# Design review: a nanobody against an Enterococcus DUF465 protein

The binder, a nanobody, covered a mostly helical surface of a DUF465 domain-containing protein from Enterococcus. That surface included a short loop, a stretch rich in arginine and lysine, and a helix mixing charged and hydrophobic side chains. All structures and binding effects described here came from computation, not experiment.

Target sequence: MTTEFEVKMKQLHDKYGNLTLEERKAMRECLRKRYPLTFRRTESLKHDIVRLEAKRTQLELDGKHETDLSEVEKKVLEKKEAFLKLLVEVKKKEERR

Starting nanobody: QVQLVESGGGSVQAGGSLRLSCAASGNIDDFYAVGWFRQAPGKEREGVAALNLVEIRLYYADSVKGRFTVSLDNAKNTVYLQMNSLKPEDTALYYCAATREKSDRSPLDEDGYKYWGQGTQVTVSA

The two are predicted to dock like this:
Amino acid sequence: MTTEFEVKMKQLHDKYGNLTLEERKAMRECLRKRYPLTFRRTESLKHDIVRLEAKRTQLELDGKHETDLSEVEKKVLEKKEAFLKLLVEVKKKEERR
Amino acid sequence: QVQLVESGGGSVQAGGSLRLSCAASGNIDDFYAVGWFRQAPGKEREGVAALNLVEIRLYYADSVKGRFTVSLDNAKNTVYLQMNSLKPEDTALYYCAATREKSDRSPLDEDGYKYWGQGTQVTVSA
Repeated sequence: MTTEFEVKMKQLHDKYGNLTLEERKAMRECLRKRYPLTFRRTESLKHDIVRLEAKRTQLELDGKHETDLSEVEKKVLEKKEAFLKLLVEVKKKEERR
Repeated sequence: QVQLVESGGGSVQAGGSLRLSCAASGNIDDFYAVGWFRQAPGKEREGVAALNLVEIRLYYADSVKGRFTVSLDNAKNTVYLQMNSLKPEDTALYYCAATREKSDRSPLDEDGYKYWGQGTQVTVSA
């Protein structure tokens, strides 16, 4: 059974999971050099997502916290979507240059 | 030339905690995944936990779920393994491993990983 969470997670992975090593390096370098505030936000979002994924795993194991699990999954999706939005914003700015 | 350096191993009593560090010489965001593996004397090496850096997703072996937690510090180019509620059965040489390439293998399958550290010893006494 595929949940809404798993569907949206797959969509994010499909969009960025196929980037080559060179493409990942180029995007990160662009963020670091030209968009330092956005770079800080994307790094913070990665940290938050890893922390929330650890919490999600614990809640799945416990099985007693279905409302809490749903709240954590929502936060994971929101932070991944925010991360994606920032990358799209930078890409649009780079295309106008 | 990817270099991975583990640290944080040591001896601890059962029920105790340790935090292992895996520092990368390059940019850790260049990896597709980073994994933790362990090998006890006379046993095969087994996957413990992994972070897929592209999906930003965590994976754990059933034997450590709820006790071990992976975390990331991008600024320090470091992935951590927080090990709580340690048992004598957790005694092993712990390795950090990484790959730059997407793999169809399980994130806990050592065959999906190209770069390996030298290992750090964890000893849990009863």

Residues are numbered sequentially along each chain, not by an antibody scheme. Every change was made to the binder and compared with the working design, the best one up to that point.

## 1. D30Q

Against the starting design, D30Q was predicted to leave a much poorer binder. Asp30, in CDR1, had lain against the target's Lys25 and made a backbone hydrogen bond to its Arg24. With glutamine, no reliable binding pose emerged. Losing a negative charge beside these basic residues was a plausible cause.

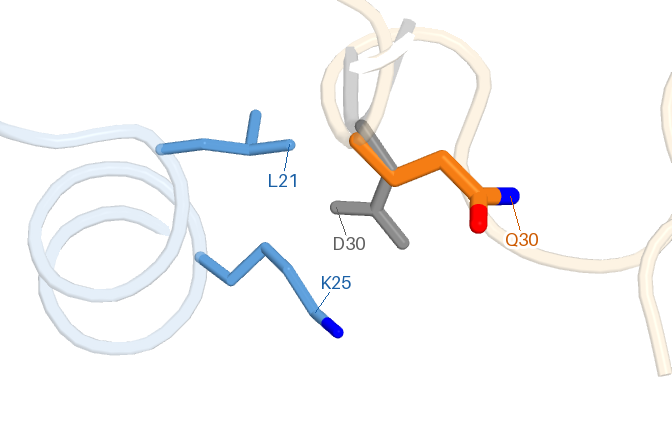
D30Q near the target's Leu21 and Lys25, with the old side chain gray, the new one orange and target residues blue. Dashes in these pictures mark polar contacts in a single prediction; the text counts only contacts that most of the models share.

## 2. L51T

Per the model, L51T probably lowered affinity sharply. Leu51, in CDR2, had rested on the target's Val50, and the threonine variant could not be placed with confidence. A shorter, more polar side chain may have weakened that hydrophobic contact or the support for the loop.

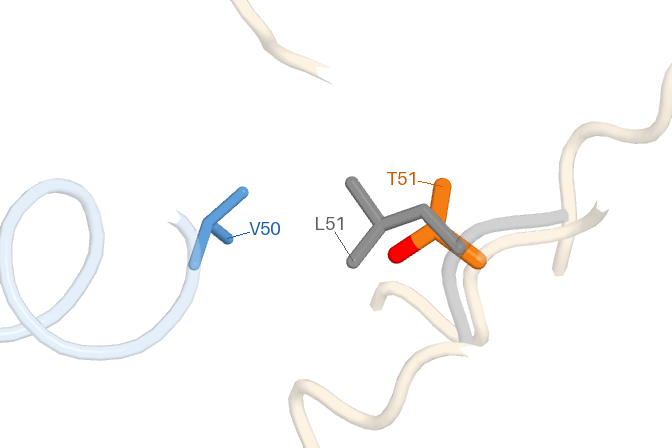
L51T beside the target's Val50.

## 3. E55I

With E55I, recognition of the target was expected to improve. Glu55, in CDR2, had touched the target's His13 and hydrogen-bonded through the backbone to its Lys80. Isoleucine kept both contacts and added packing and a backbone hydrogen bond with the target's Tyr16, suggesting that this aromatic patch suited a hydrophobic partner.

CDR1 also adjusted. Around the target's Arg28, Asp30 gained a salt bridge, Asp29 traded its salt bridge for a backbone hydrogen bond, and Asn27 lost its hydrogen bond. The binder's Tyr32 gained a hydrogen bond to the backbone of the target's Gly17. E55I entered the working design.

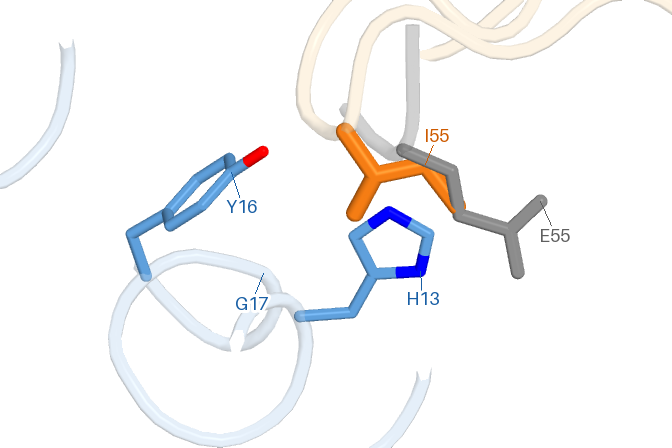
E55I with the target's His13, Tyr16 and Gly17.

## 4. D30Y + L58V

D30Y + L58V was predicted to make a poorer binder than the working design. Tyr30 lay against the target's Lys25 and Arg28 and hydrogen-bonded to its Glu29, but could not replace the salt bridge to Arg28. In CDR2, the shorter Val58 still reached the target's Val50 and Glu53 but no longer Ala54.

The binder's Arg57 gained a salt bridge to Glu53, while Ile55 lost its packing on the target's Tyr16. Either change could have been responsible, and neither was kept.

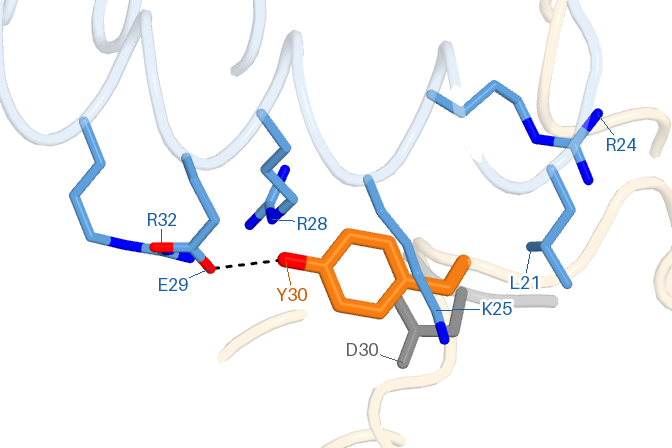
D30Y among the target's Leu21, Arg24, Lys25, Arg28, Glu29 and Arg32.

## 5. V54G + I55D

V54G + I55D probably caused a large drop in modelled affinity. These CDR2 neighbors had covered the target's Gly17 and Arg24 (Val54) and its His13 and Tyr16 (Ile55). The variant had no dependable pose. Glycine removed a side chain and aspartate put charge where a hydrophobic group had helped, but their effects could not be separated.

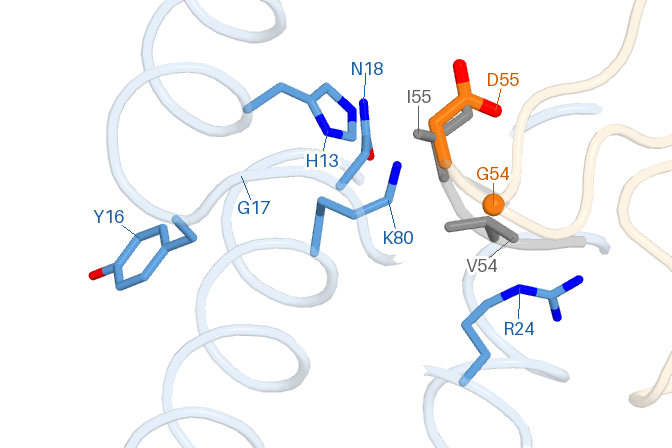
V54G + I55D near the target's His13, Tyr16, Gly17, Asn18, Arg24 and Lys80.

## 6. D104P

After D104P, predicted recognition deteriorated greatly. Neither aspartate nor proline at this CDR3 position made lasting contact with the target. Elsewhere, the binder's Asn27 and Asp29 returned to their original interactions with the target's Arg28, and Tyr32 lost its hydrogen bond to Gly17. Proline may have distorted the loop, though the contacts hardly explained so large a loss.

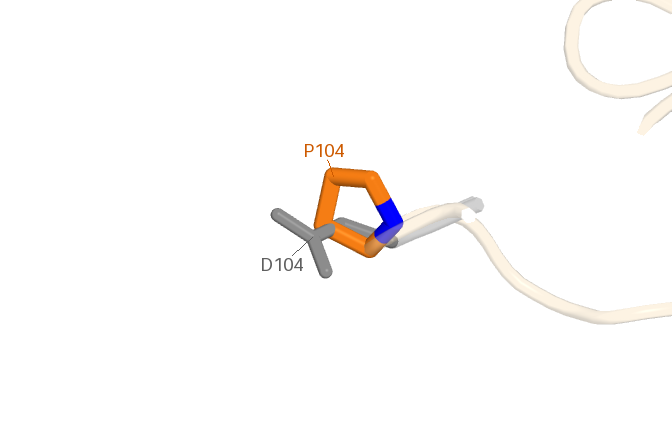
D104P, with no target residue close enough to be drawn.

## 7. Y32N

Y32N was predicted to leave a far poorer binder. Tyr32, in CDR1, had hydrogen-bonded to the backbone of the target's Gly17, and with asparagine the model found no convincing complex. Asparagine can also form hydrogen bonds, but it probably lacked the reach and ring surface of tyrosine.

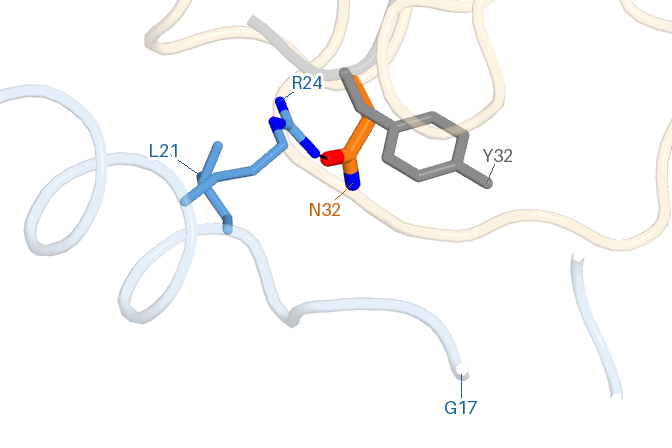
Y32N near the target's Gly17, Leu21 and Arg24.

## 8. V54M

According to the model, V54M probably cut affinity severely. The binder's Val54 had fitted against the target's Gly17 and Arg24, whereas methionine left the pose uncertain. Hydrophobicity alone seemed insufficient here, and the site may have needed valine's compact, branched shape.

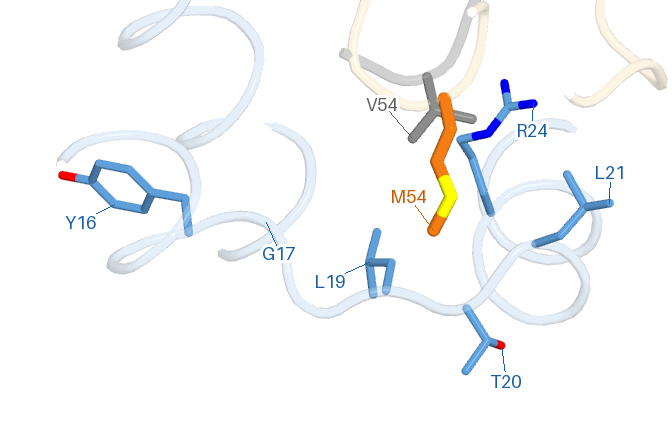
V54M beside the target's Tyr16, Gly17, Leu19, Thr20, Leu21 and Arg24.

## 9. N27E + A33T

With N27E + A33T in CDR1, recognition was expected to improve. Asn27 had only grazed the target's Arg28 and Arg32, but the longer, negatively charged glutamate formed salt bridges with both, despite the target's Glu29 nearby. Position 33 had no sustained target contact before or after. The salt bridges were the likelier explanation, although neither change was tested alone. Both were carried forward.

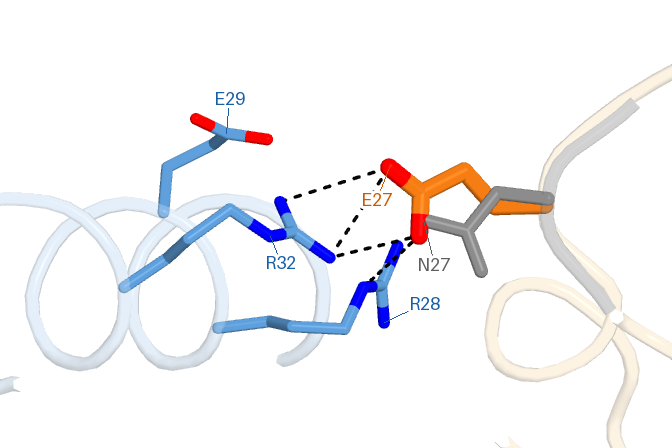
N27E with the target's Arg28, Glu29 and Arg32.

## 10. K114D

Against the working design, K114D was predicted to give a better binder. Neither side chain at this CDR3 position held a contact with the target, so the contacts offered no explanation. A more negative binder may have suited the basic target surface, or the loop may have been better supported. The change was kept.

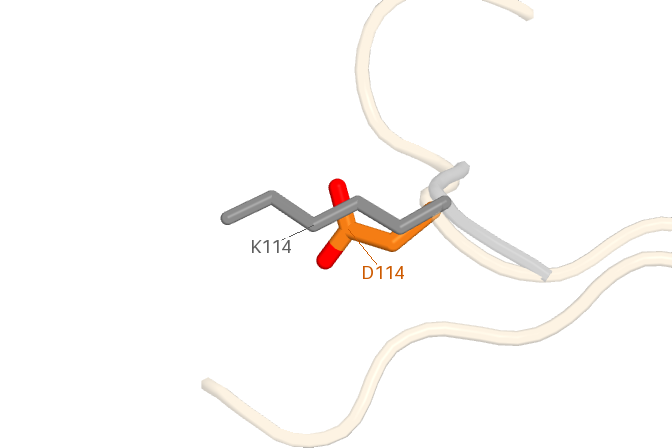
K114D, with no target residue near enough to show.

## 11. Y32R

Per the model, Y32R probably lowered affinity. The binder's Arg32 kept the hydrogen bond to the target's Gly17 backbone and added one to that of Leu19. However, it lost tyrosine's packing on Gly17 and brought positive charge close to the target's Arg24.

In CDR2, Ile55 lost its packing on the target's Tyr16, and Arg57 let go of Glu6 and Met9. Together with round 7, this suggested that the ring mattered as well as the hydrogen bond. Tyrosine stayed.

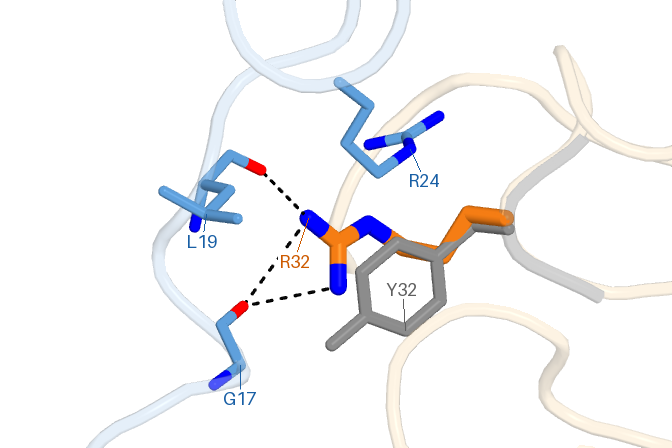
Y32R with the target's Gly17, Leu19 and Arg24.

## 12. R100E + R105Y

With R100E + R105Y in CDR3, predicted recognition deteriorated. Like arginine, Glu100 lay against the target's Leu21 and made a backbone hydrogen bond to its Arg24. Position 105 stayed clear of the target in both forms. The binder's Ile55 lost its packing on the target's Tyr16, but this round could not assign the decline to either change. Neither was adopted.

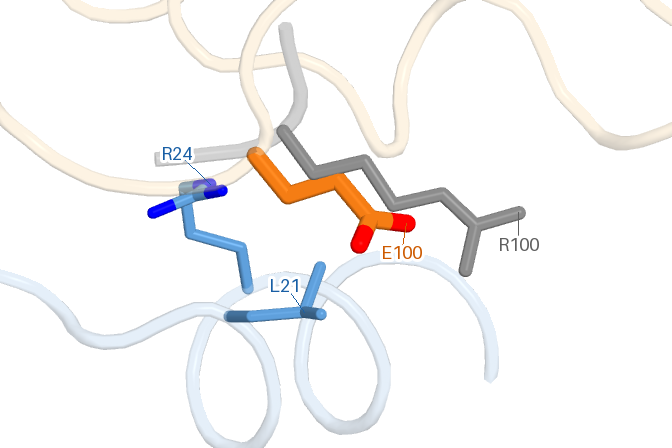
R100E beside the target's Leu21 and Arg24.

## 13. I56Y

I56Y was predicted to leave a poorer binder. Ile56, in CDR2, had packed against the target's Lys46 and Ile49, with a backbone hydrogen bond to its Lys80. Tyrosine kept the packing and extended it to Val50 and Phe83, but lost the hydrogen bond.

The binder's Leu51 and Leu72 gained contact with the target's Val50 as Leu58 lost it, and Arg57 left the target's Met9. The bulky ring probably shifted the loop, so broader packing did not mean a better fit.

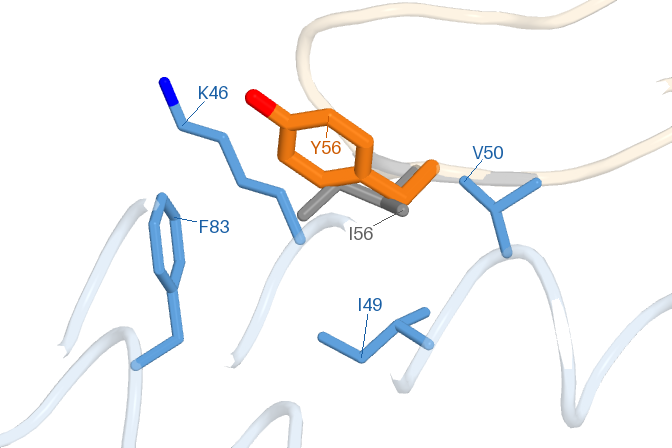
I56Y among the target's Lys46, Ile49, Val50 and Phe83.

## 14. R105Y

R105Y alone probably reduced affinity, according to the model. This CDR3 position again made no lasting target contact, yet CDR2 loosened: Val54, Ile55 and Arg57 lost packing on the target's Gly17, Tyr16 and Met9, respectively. The binder's Arg100 also came near the like-charged Lys25 of the target. The effect appeared indirect, and Arg105 was retained.

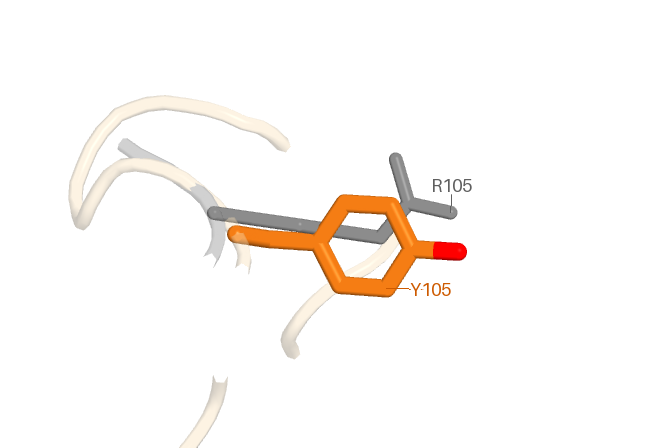
R105Y, with no target residue within drawing range.

## 15. Y32R + E101D

With Y32R + E101D, recognition was expected to deteriorate markedly. The binder's Arg32 hydrogen-bonded to the backbone of the target's Leu19, lost contact with Gly17 and again sat near Arg24. In CDR3, Glu101 had brushed the target's Thr20 and Leu21, while the shorter aspartate made no steady contact. The binder's Arg57 moved from the target's Glu6 and Met9 to its His13.

The decline exceeded that of Y32R alone, suggesting that E101D added a cost, at least alongside Arg32.

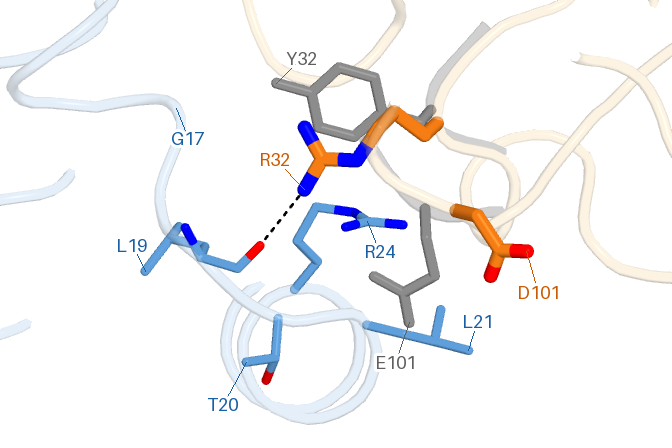
Y32R + E101D near the target's Gly17, Leu19, Thr20, Leu21 and Arg24.

## 16. R100E

R100E alone was predicted to make a poorer binder. Glu100 preserved arginine's contacts with the target's Leu21 and Arg24. The binder's Ile55 gained a backbone hydrogen bond to the target's His13 but lost its packing on Tyr16. The local contacts did not explain the decline, but each half of round 12 had now proved unfavorable in the model. Added negative charge was evidently no general remedy.

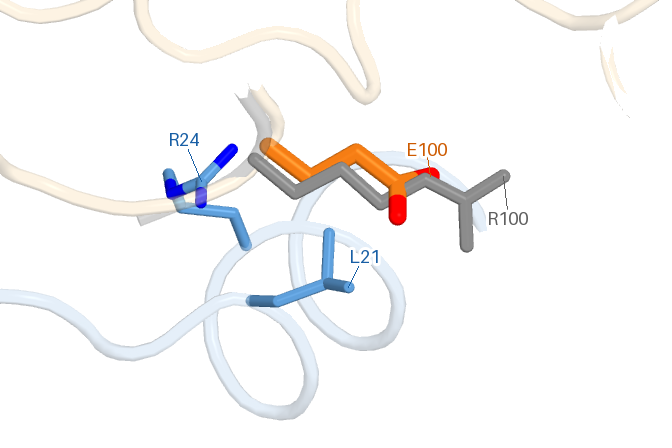
R100E with the target's Leu21 and Arg24.

## The final design and what the target wants

The best design came from round 10 and carried N27E + A33T + E55I + K114D. It had a confidently modelled interface and was predicted to bind far better than the start.

Final nanobody: QVQLVESGGGSVQAGGSLRLSCAASGEIDDFYTVGWFRQAPGKEREGVAALNLVIIRLYYADSVKGRFTVSLDNAKNTVYLQMNSLKPEDTALYYCAATREKSDRSPLDEDGYDYWGQGTQVTVSA

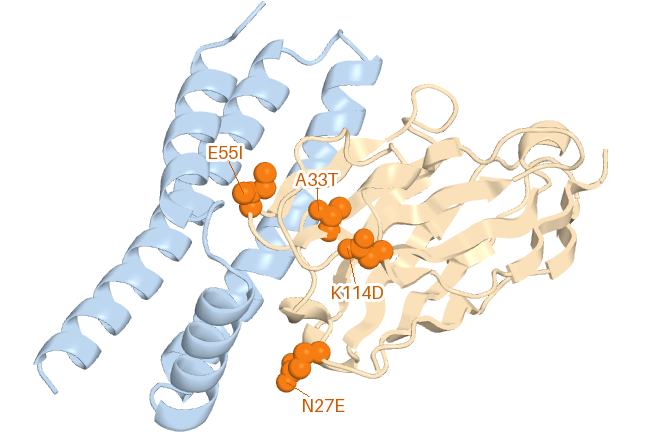
The final complex, with the target pale blue, the binder pale orange and the side chains that differ from the start as orange spheres.

The predictions favored an acidic CDR1 facing the target's basic residues: Glu27 paired with Arg28 and Arg32, Asp30 with Arg28, and Asp29, never varied, with Lys46. They also favored tyrosine at binder position 32, against the target's Gly17.

In CDR2, they favored aliphatic side chains of the proper size: Val54 against the target's Gly17 and Arg24, Ile55 against His13 and Tyr16, and Ile56 against Lys46 and Ile49. Leu51 was worth keeping, as, less certainly, was Leu58 on the helix bearing Val50. The binder's Arg57, Tyr60, Lys65, Asn74 and Lys102 also met the target but went untested.

In CDR3, the predictions favored Arg100 against the target's Leu21 and, despite their lack of steady contacts, Asp104, Arg105 and Asp114. They argued against removing the charge at position 30, replacing the ring at 32, enlarging 54 or 56, and assuming that a residue away from the target was free to change.